# Side chains at the interface between a minibinder and HPr

The binder covers a mostly helical surface of HPr, a bacterial phosphocarrier protein, where nonpolar side chains lie among charged and polar ones.

Target sequence: MRKFKYTIKEEQGIHARPASFLIQEARTYESRITLRVKGKEVDASNIIAVMALDVMCGQKVEVEICGTDEGVAYRGMKKFFEENL

Starting minibinder, 74 residues: SPEEERKTVEKVAEKFADLVLREADELGELNEETSLRLTDIKMEDFRKLGAGQPKALVKKIKEAVIEKIRRAFQ

Folding the sequences together gives this model.
Amino acid sequence: MRKFKYTIKEEQGIHARPASFLIQEARTYESRITLRVKGKEVDASNIIAVMALDVMCGQKVEVEICGTDEGVAYRGMKKFFEENL
Amino acid sequence: SPEEERKTVEKVAEKFADLVLREADELGELNEETSLRLTDIKMEDFRKLGAGQPKALVKKIKEAVIEKIRRAFQ
């Protein structure tokens, strides 16, 4: 199990565009990826759930990654957040 | 619950409508025709991304996006 925290820098938060890219990125890994924020948790591969979280700029998201490729997924997801959110 | 579903549909539809309007504006074509065409493209992509979701929920979100777009140009 690997996890990191990230404070969202994207002015509009996790809006539809980065949410769509997030889903596509998360699905490239075999690991289960969970987002936690605002006392809620969702599967990062569920676009409706991710968008409904209504994550805003400045909010801290915890990303938990569990699976056989969790090392690769951790690095890829961390880079994704840094470059897109 | 029906209330939670209604709130989810509204939140998600608003985010898609905002995306559509921003993309139309970026193209220099911020008008109803272009925005509805972009909506069709986005909602087909969304349908594919949401294949595991209830079809009725995906349909409700699409209908809500279209309504928001039409109202934006009234």

All structures and outcomes here are computed, and none comes from a binding experiment. Mutations are always in the binder, and each trial is compared with the baseline, the best design so far.

## Helix 1 and the target's Asp54

Q: Does changing lysine 11 to isoleucine and glutamate 14 to arginine improve predicted affinity?

A: Yes, predicted affinity improves greatly. Lys11 only grazes the target's Ala52, whereas Ile11 rests against its Asp54. Glu14 has no lasting partner, whereas Arg14 forms a salt bridge with that aspartate. The binder's Leu49 also gains contact with the target's Gln24. A positive charge plausibly suits this acidic spot, though neither mutation is tested alone. Both enter the baseline.

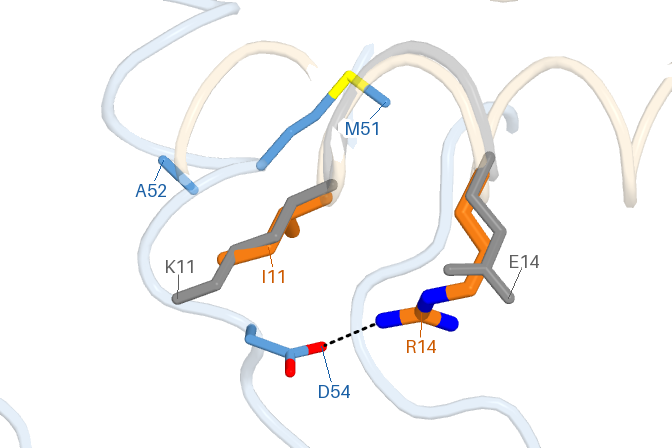
Lysine 11 to isoleucine and glutamate 14 to arginine near Met51, Ala52 and Asp54, with old side chains gray, new ones orange and target residues blue. The close-ups each come from a single predicted structure, whose polar contacts are dashed; the text follows the consensus of the predictions, so the two can differ.

Q: Is lysine 15 to valine, with isoleucine 61 to methionine, a gain, a loss or neutral for predicted binding?

A: A large predicted loss. In the baseline, Lys15 lies against the target's Met51 and pairs with its Asp54, while Ile61 in helix 3 touches its Ile48. The variant cannot be placed reliably. Valine cannot form the salt bridge, which may contribute.

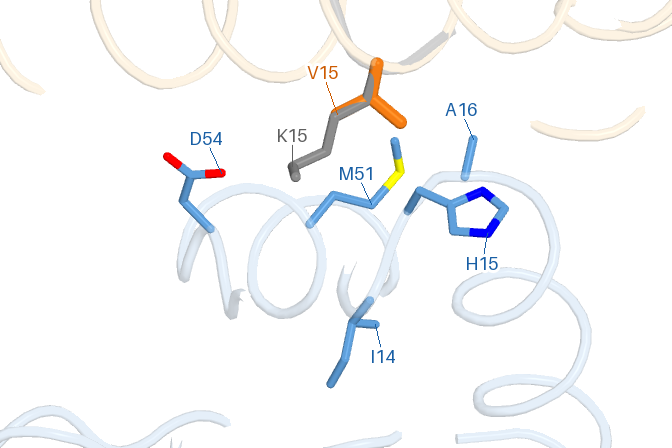
Lysine 15 to valine, overlaid on the baseline pose, near the target's His15, Met51 and Asp54.

## Around the target's Ile48, Met51 and Arg17

Q: With valine 12 to leucine and phenylalanine 46 to aspartate, would the binder be expected to lose grip?

A: Yes, its predicted grip loosens sharply. Val12 in helix 1 meets the target's Met51, and Phe46 in helix 2 covers its Ile47 and Ile48. No dependable arrangement emerges for the variant. Burying a charge against isoleucines is probably costly, although the larger leucine may also matter.

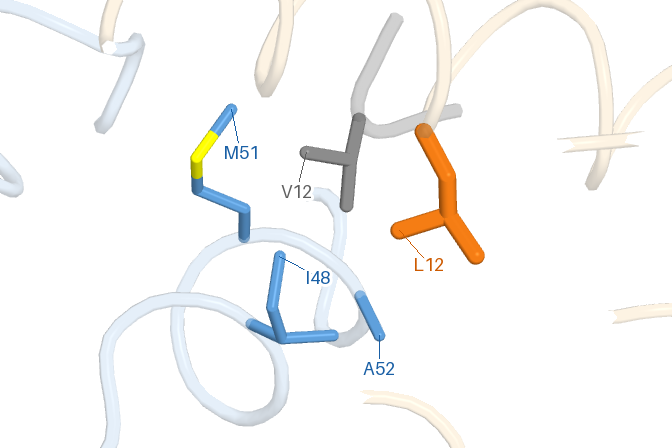
Valine 12 to leucine beside the target's Ile48, Met51 and Ala52.

Q: Could you say whether leucine 19 to serine, with aspartate 25 to lysine, improves predicted affinity?

A: No, predicted affinity drops steeply. In helix 1, Leu19 sits against the target's Ala16 and Arg17, while Asp25 has no regular contact. The variant's placement is uncertain, but trading leucine's nonpolar bulk for a small polar group seems the likelier cause.

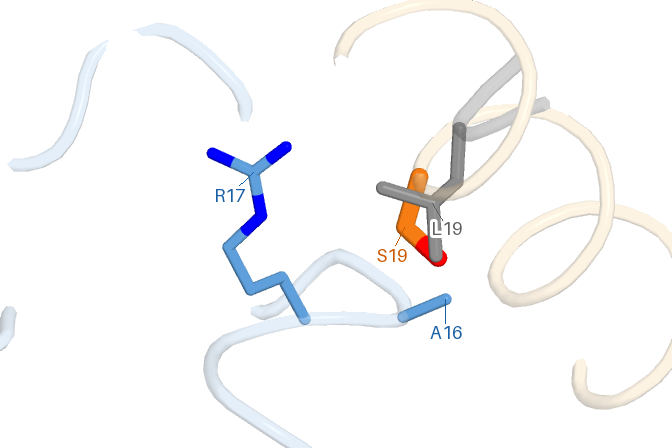
Leucine 19 to serine, overlaid on the baseline pose, beside the target's Ala16 and Arg17.

Q: How would you label valine 12 to phenylalanine with arginine 22 to glutamine: gain, loss or neutral?

A: A large loss in predicted binding. Phe12 reaches the target's Ile48 as well as Met51, but the binder's Phe16 loses Met51 and its Leu49 loses the target's Gln24. Gln22 gives up arginine's hydrogen bond to the target's Gln12, merely brushing that residue and Arg17. The new ring may crowd its neighbours out of place.

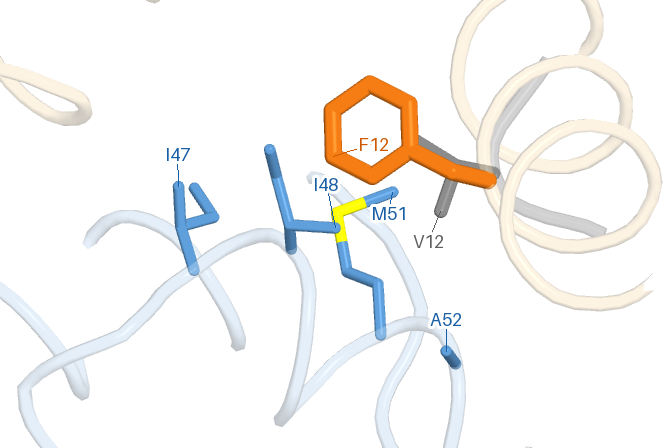
Valine 12 to phenylalanine among the target's Ile47, Ile48, Met51 and Ala52.

Q: Would arginine 22 to glutamate and glycine 50 to alanine loosen the modelled grip?

A: No, the modelled grip tightens. The contacts do not explain why: Glu22 loses the hydrogen bond to the target's Gln12, and the binder's Gln53 loses one to its partner Asn46. In helix 2, Ala50 skims the target's Ile47 and Ile48, where glycine skims only Ile47. Alanine may steady the helix, and glutamate may suit the target's nearby Arg17. Both mutations are carried forward.

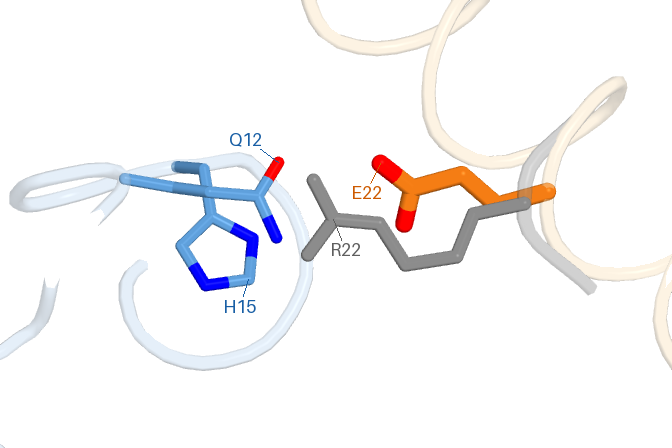
Arginine 22 to glutamate near the target's Gln12 and His15.

## The target's Ala52 and the surrounding surface

Q: Do threonine 8 to tryptophan and arginine 14 to lysine raise predicted affinity?

A: No, predicted affinity drops. In helix 1, Trp8 touches the target's Ala52 as threonine does, finding no new partner. Lys14 stays positive but loses the salt bridge to the target's Asp54. Arginine's reach may matter, though tryptophan's bulk could share the blame.

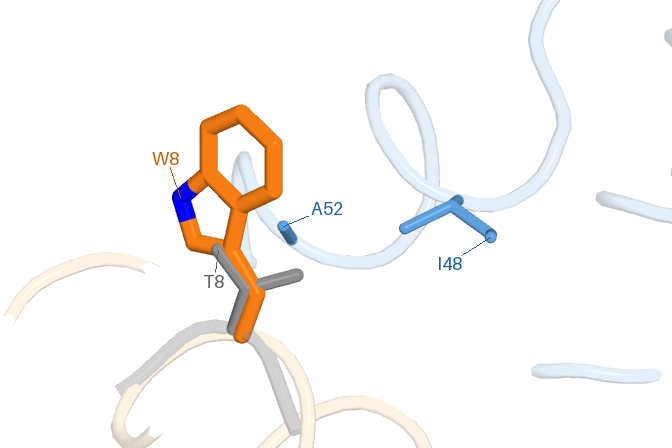
Threonine 8 to tryptophan near the target's Ile48 and Ala52.

Q: Gain, loss or neutral: what is predicted for valine 12 to arginine with isoleucine 61 to methionine?

A: A large loss in computed binding. Val12 now nestles against the target's Met51 and Ala52, and Ile61 against its Ile48. The variant has no trustworthy placement. A long, charged arginine probably fits poorly here, but Met61 has appeared in another poor variant and cannot be cleared.

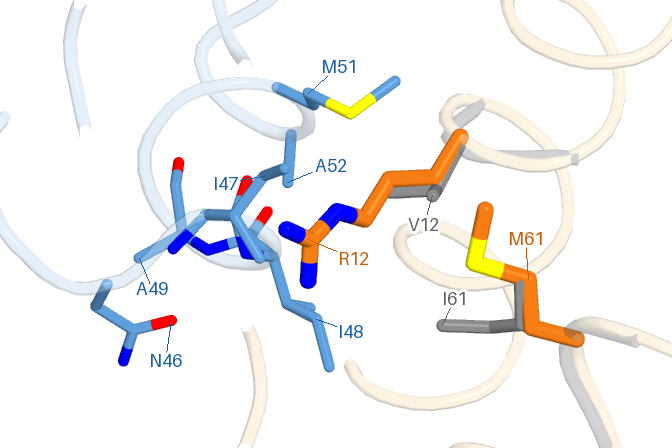
Valine 12 to arginine and isoleucine 61 to methionine, overlaid on the baseline pose, near the target's Ile48, Met51 and Ala52.

Q: If valine 12 to lysine and leucine 49 to isoleucine were made, would the predicted grip weaken?

A: Yes, the predicted grip weakens greatly. Leu49 in helix 2 contacts the target's Ser20, Gln24 and Ile47, and its backbone hydrogen-bonds to the target's Arg27. With no reliable complex to inspect, one can only infer that lysine brings unwelcome charge to the target's Met51 and Ala52, or that isoleucine's branching disturbs the fit.

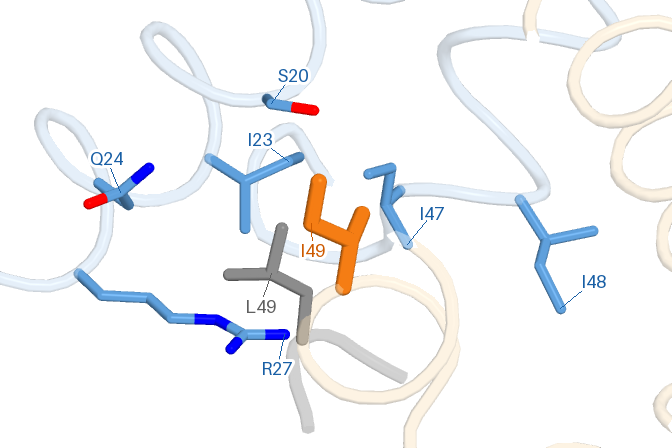
Leucine 49 to isoleucine, overlaid on the baseline pose, near the target's Ser20, Gln24, Arg27 and Ile47.

## Helix 2 and the target's paired isoleucines

Q: Is affinity predicted to improve with lysine 15 to tyrosine and alanine 50 to phenylalanine?

A: No, predicted affinity falls. Tyr15 keeps the target's Met51 and adds its His15, but a hydrogen bond replaces the Asp54 salt bridge. Phe50 settles onto the target's Ile47 and Ile48, which alanine only skims. Meanwhile, the binder's Phe46 loses Ile48, and its Phe16 loses the target's Ala16 and Met51. Gains elsewhere, including a salt bridge from Glu22 to the target's Arg17, apparently fail to compensate.

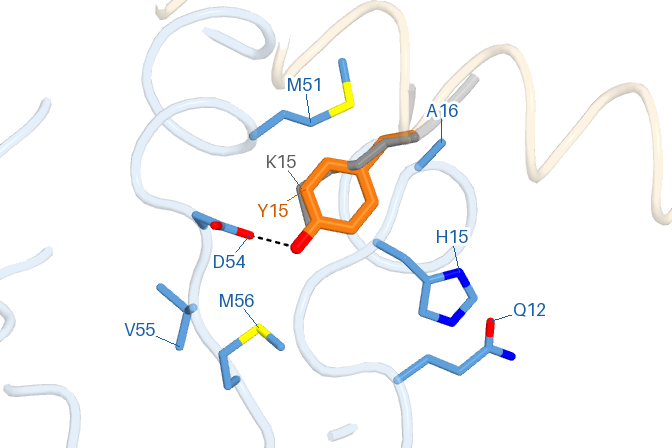
Lysine 15 to tyrosine near the target's His15, Met51 and Asp54.

Q: Does valine 12 to tryptophan, with phenylalanine 46 to tyrosine, count as gain, loss or neutral?

A: A large predicted loss. The variant finds no convincing position on HPr. Tryptophan may be too big for valine's place against the target's Met51 and Ala52, and tyrosine adds a polar hydroxyl to a ring that otherwise covers the target's isoleucines.

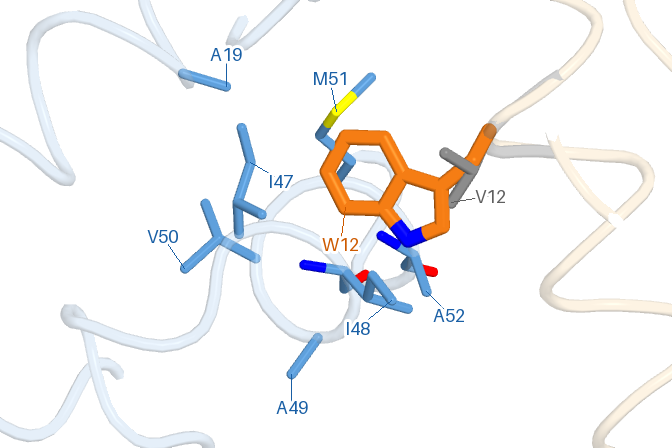
Valine 12 to tryptophan, overlaid on the baseline pose, near the target's Ile48, Met51 and Ala52.

Q: Would glutamate 22 to aspartate and phenylalanine 46 to alanine cost the binder some predicted grip?

A: Yes, its predicted grip is far looser. Ala46 scarcely reaches the target's Ile47 and leaves Ile48, while position 22 shifts a faint contact from the target's Gln12 to Arg17. The binder's Leu49 and Ala50 gain contacts, but its Thr8, Arg14 and Phe16 lose some. Removing the ring is the likelier cause.

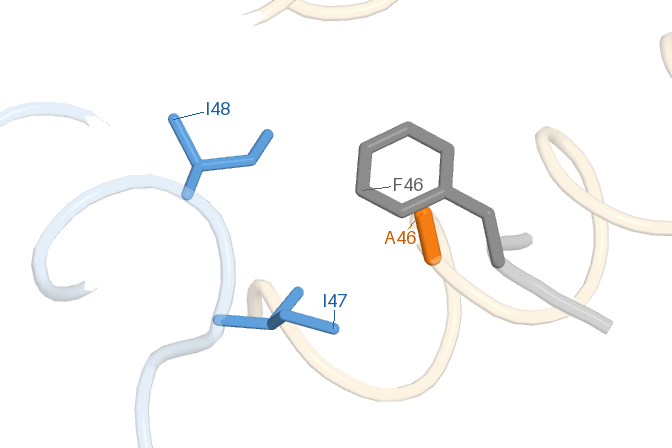
Phenylalanine 46 to alanine beside the target's Ile47 and Ile48.

## The target's His15, Ala16 and Arg17

Q: Could you tell me whether phenylalanine 16 to tyrosine and glutamate 22 to lysine improve predicted affinity?

A: No, predicted affinity is about steady. In helix 1, Tyr16 preserves the ring's contacts with the target's Ala16 and Met51. Lys22 exchanges a glancing contact with the target's Gln12 for a place near its like-charged Arg17, at no evident net cost. Neither mutation is kept.

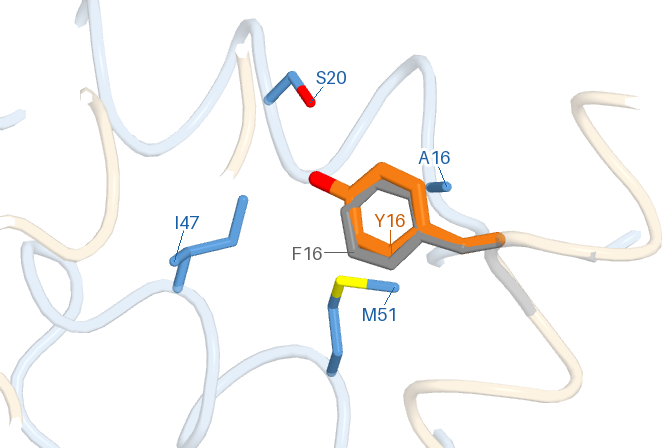
Phenylalanine 16 to tyrosine near the target's Ala16, Ser20, Ile47 and Met51.

Q: Which label fits lysine 15 to valine with leucine 19 to glutamate: gain, loss or neutral?

A: A loss in predicted binding. Val15 touches the target's His15 and Met51 but abandons Asp54. Glu19 retains leucine's partners, the target's Ala16 and Arg17, and hydrogen-bonds to their backbone and to His15. However, the binder's Glu23 no longer pairs with Arg17. The lost salt bridges may outweigh the new hydrogen bonds.

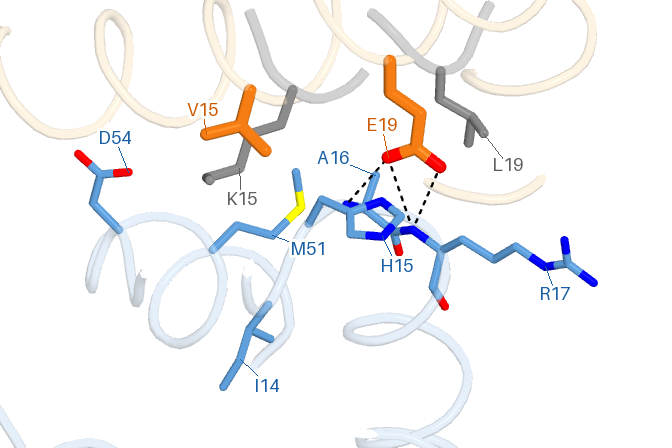
Lysine 15 to valine and leucine 19 to glutamate near the target's His15, Arg17, Met51 and Asp54.

Q: Would the modelled grip slacken with glutamate 23 to aspartate and glutamate 26 to alanine?

A: No, the modelled grip stays much the same. In helix 1, the shorter Asp23 still pairs with the target's Arg17. Glu26 hardly meets that arginine, so losing the contact probably costs little. The binder's Lys42 also comes near Arg17. The baseline stands.

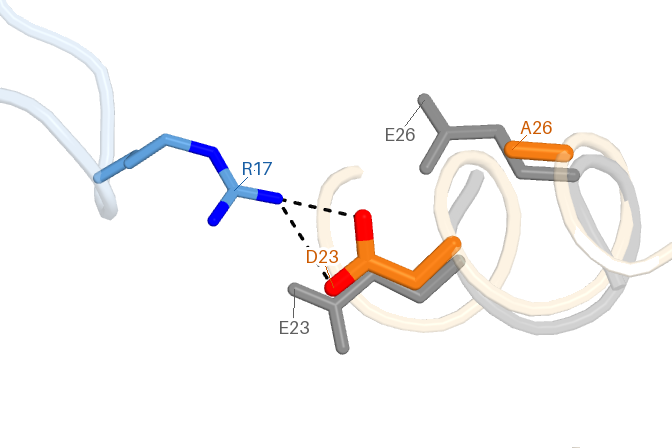
Glutamate 23 to aspartate and glutamate 26 to alanine beside the target's Arg17.

Q: Does lysine 15 to tyrosine, with phenylalanine 46 to tryptophan, improve predicted affinity?

A: No, predicted affinity drops sharply. Tyr15 gains the target's His15, loses its Met51 and trades the Asp54 salt bridge for a hydrogen bond. Trp46 keeps both target isoleucines and adds Met51. The binder's Gln53 regains the target's Asn46, but its Phe16 leaves the target's Ala16. Lost charge pairing and crowding may both contribute.

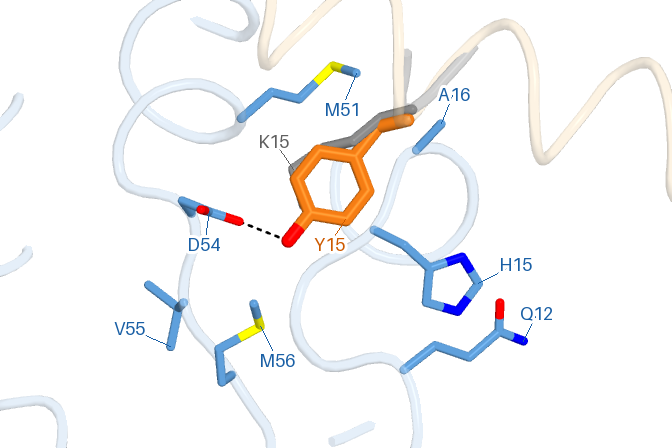
Lysine 15 to tyrosine among the target's His15, Ala16, Met51 and Asp54.

## The whole interface

The best design carries lysine 11 to isoleucine, glutamate 14 to arginine, arginine 22 to glutamate and glycine 50 to alanine. Its interface is confidently modelled, and it is predicted to bind far better than the start.

Final sequence: SPEEERKTVEIVARKFADLVLEEADELGELNEETSLRLTDIKMEDFRKLAAGQPKALVKKIKEAVIEKIRRAFQ

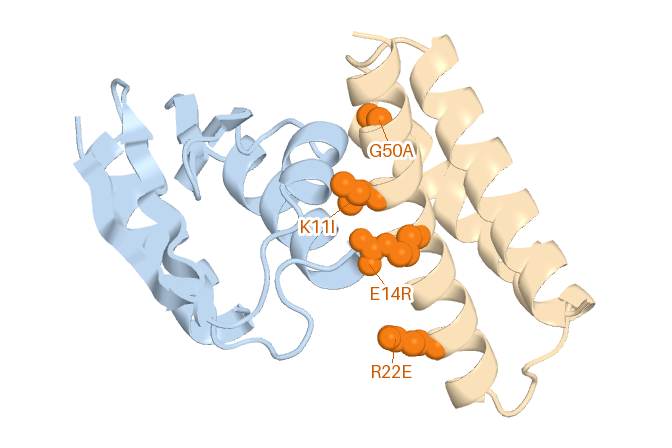
The final complex, with the target pale blue, the binder pale orange and side chains that differ from the start as orange spheres.

Because mutations come in pairs, preferences at single positions are inferences. The predictions favor a nonpolar centre: compact Val12 against the target's Met51 and Ala52, phenylalanine or tyrosine at 16 over its Ala16 and Met51, Leu19 beside its Ala16 and Arg17, and Phe46 across its Ile47 and Ile48. The binder's Leu49, Gln53, Leu57 and Ile61 complete the cover over those isoleucines, with a small Ala50 alongside.

At the edges, they favor Ile11 and positively charged Arg14 and Lys15 by the target's Asp54, and either acidic residue at 23 facing its Arg17. Binder positions 22 and 26 appear more forgiving. The predictions argue against bulk or charge at 12, replacing Phe46, making 19 polar, and adding large rings that gain contacts at the expense of existing ones.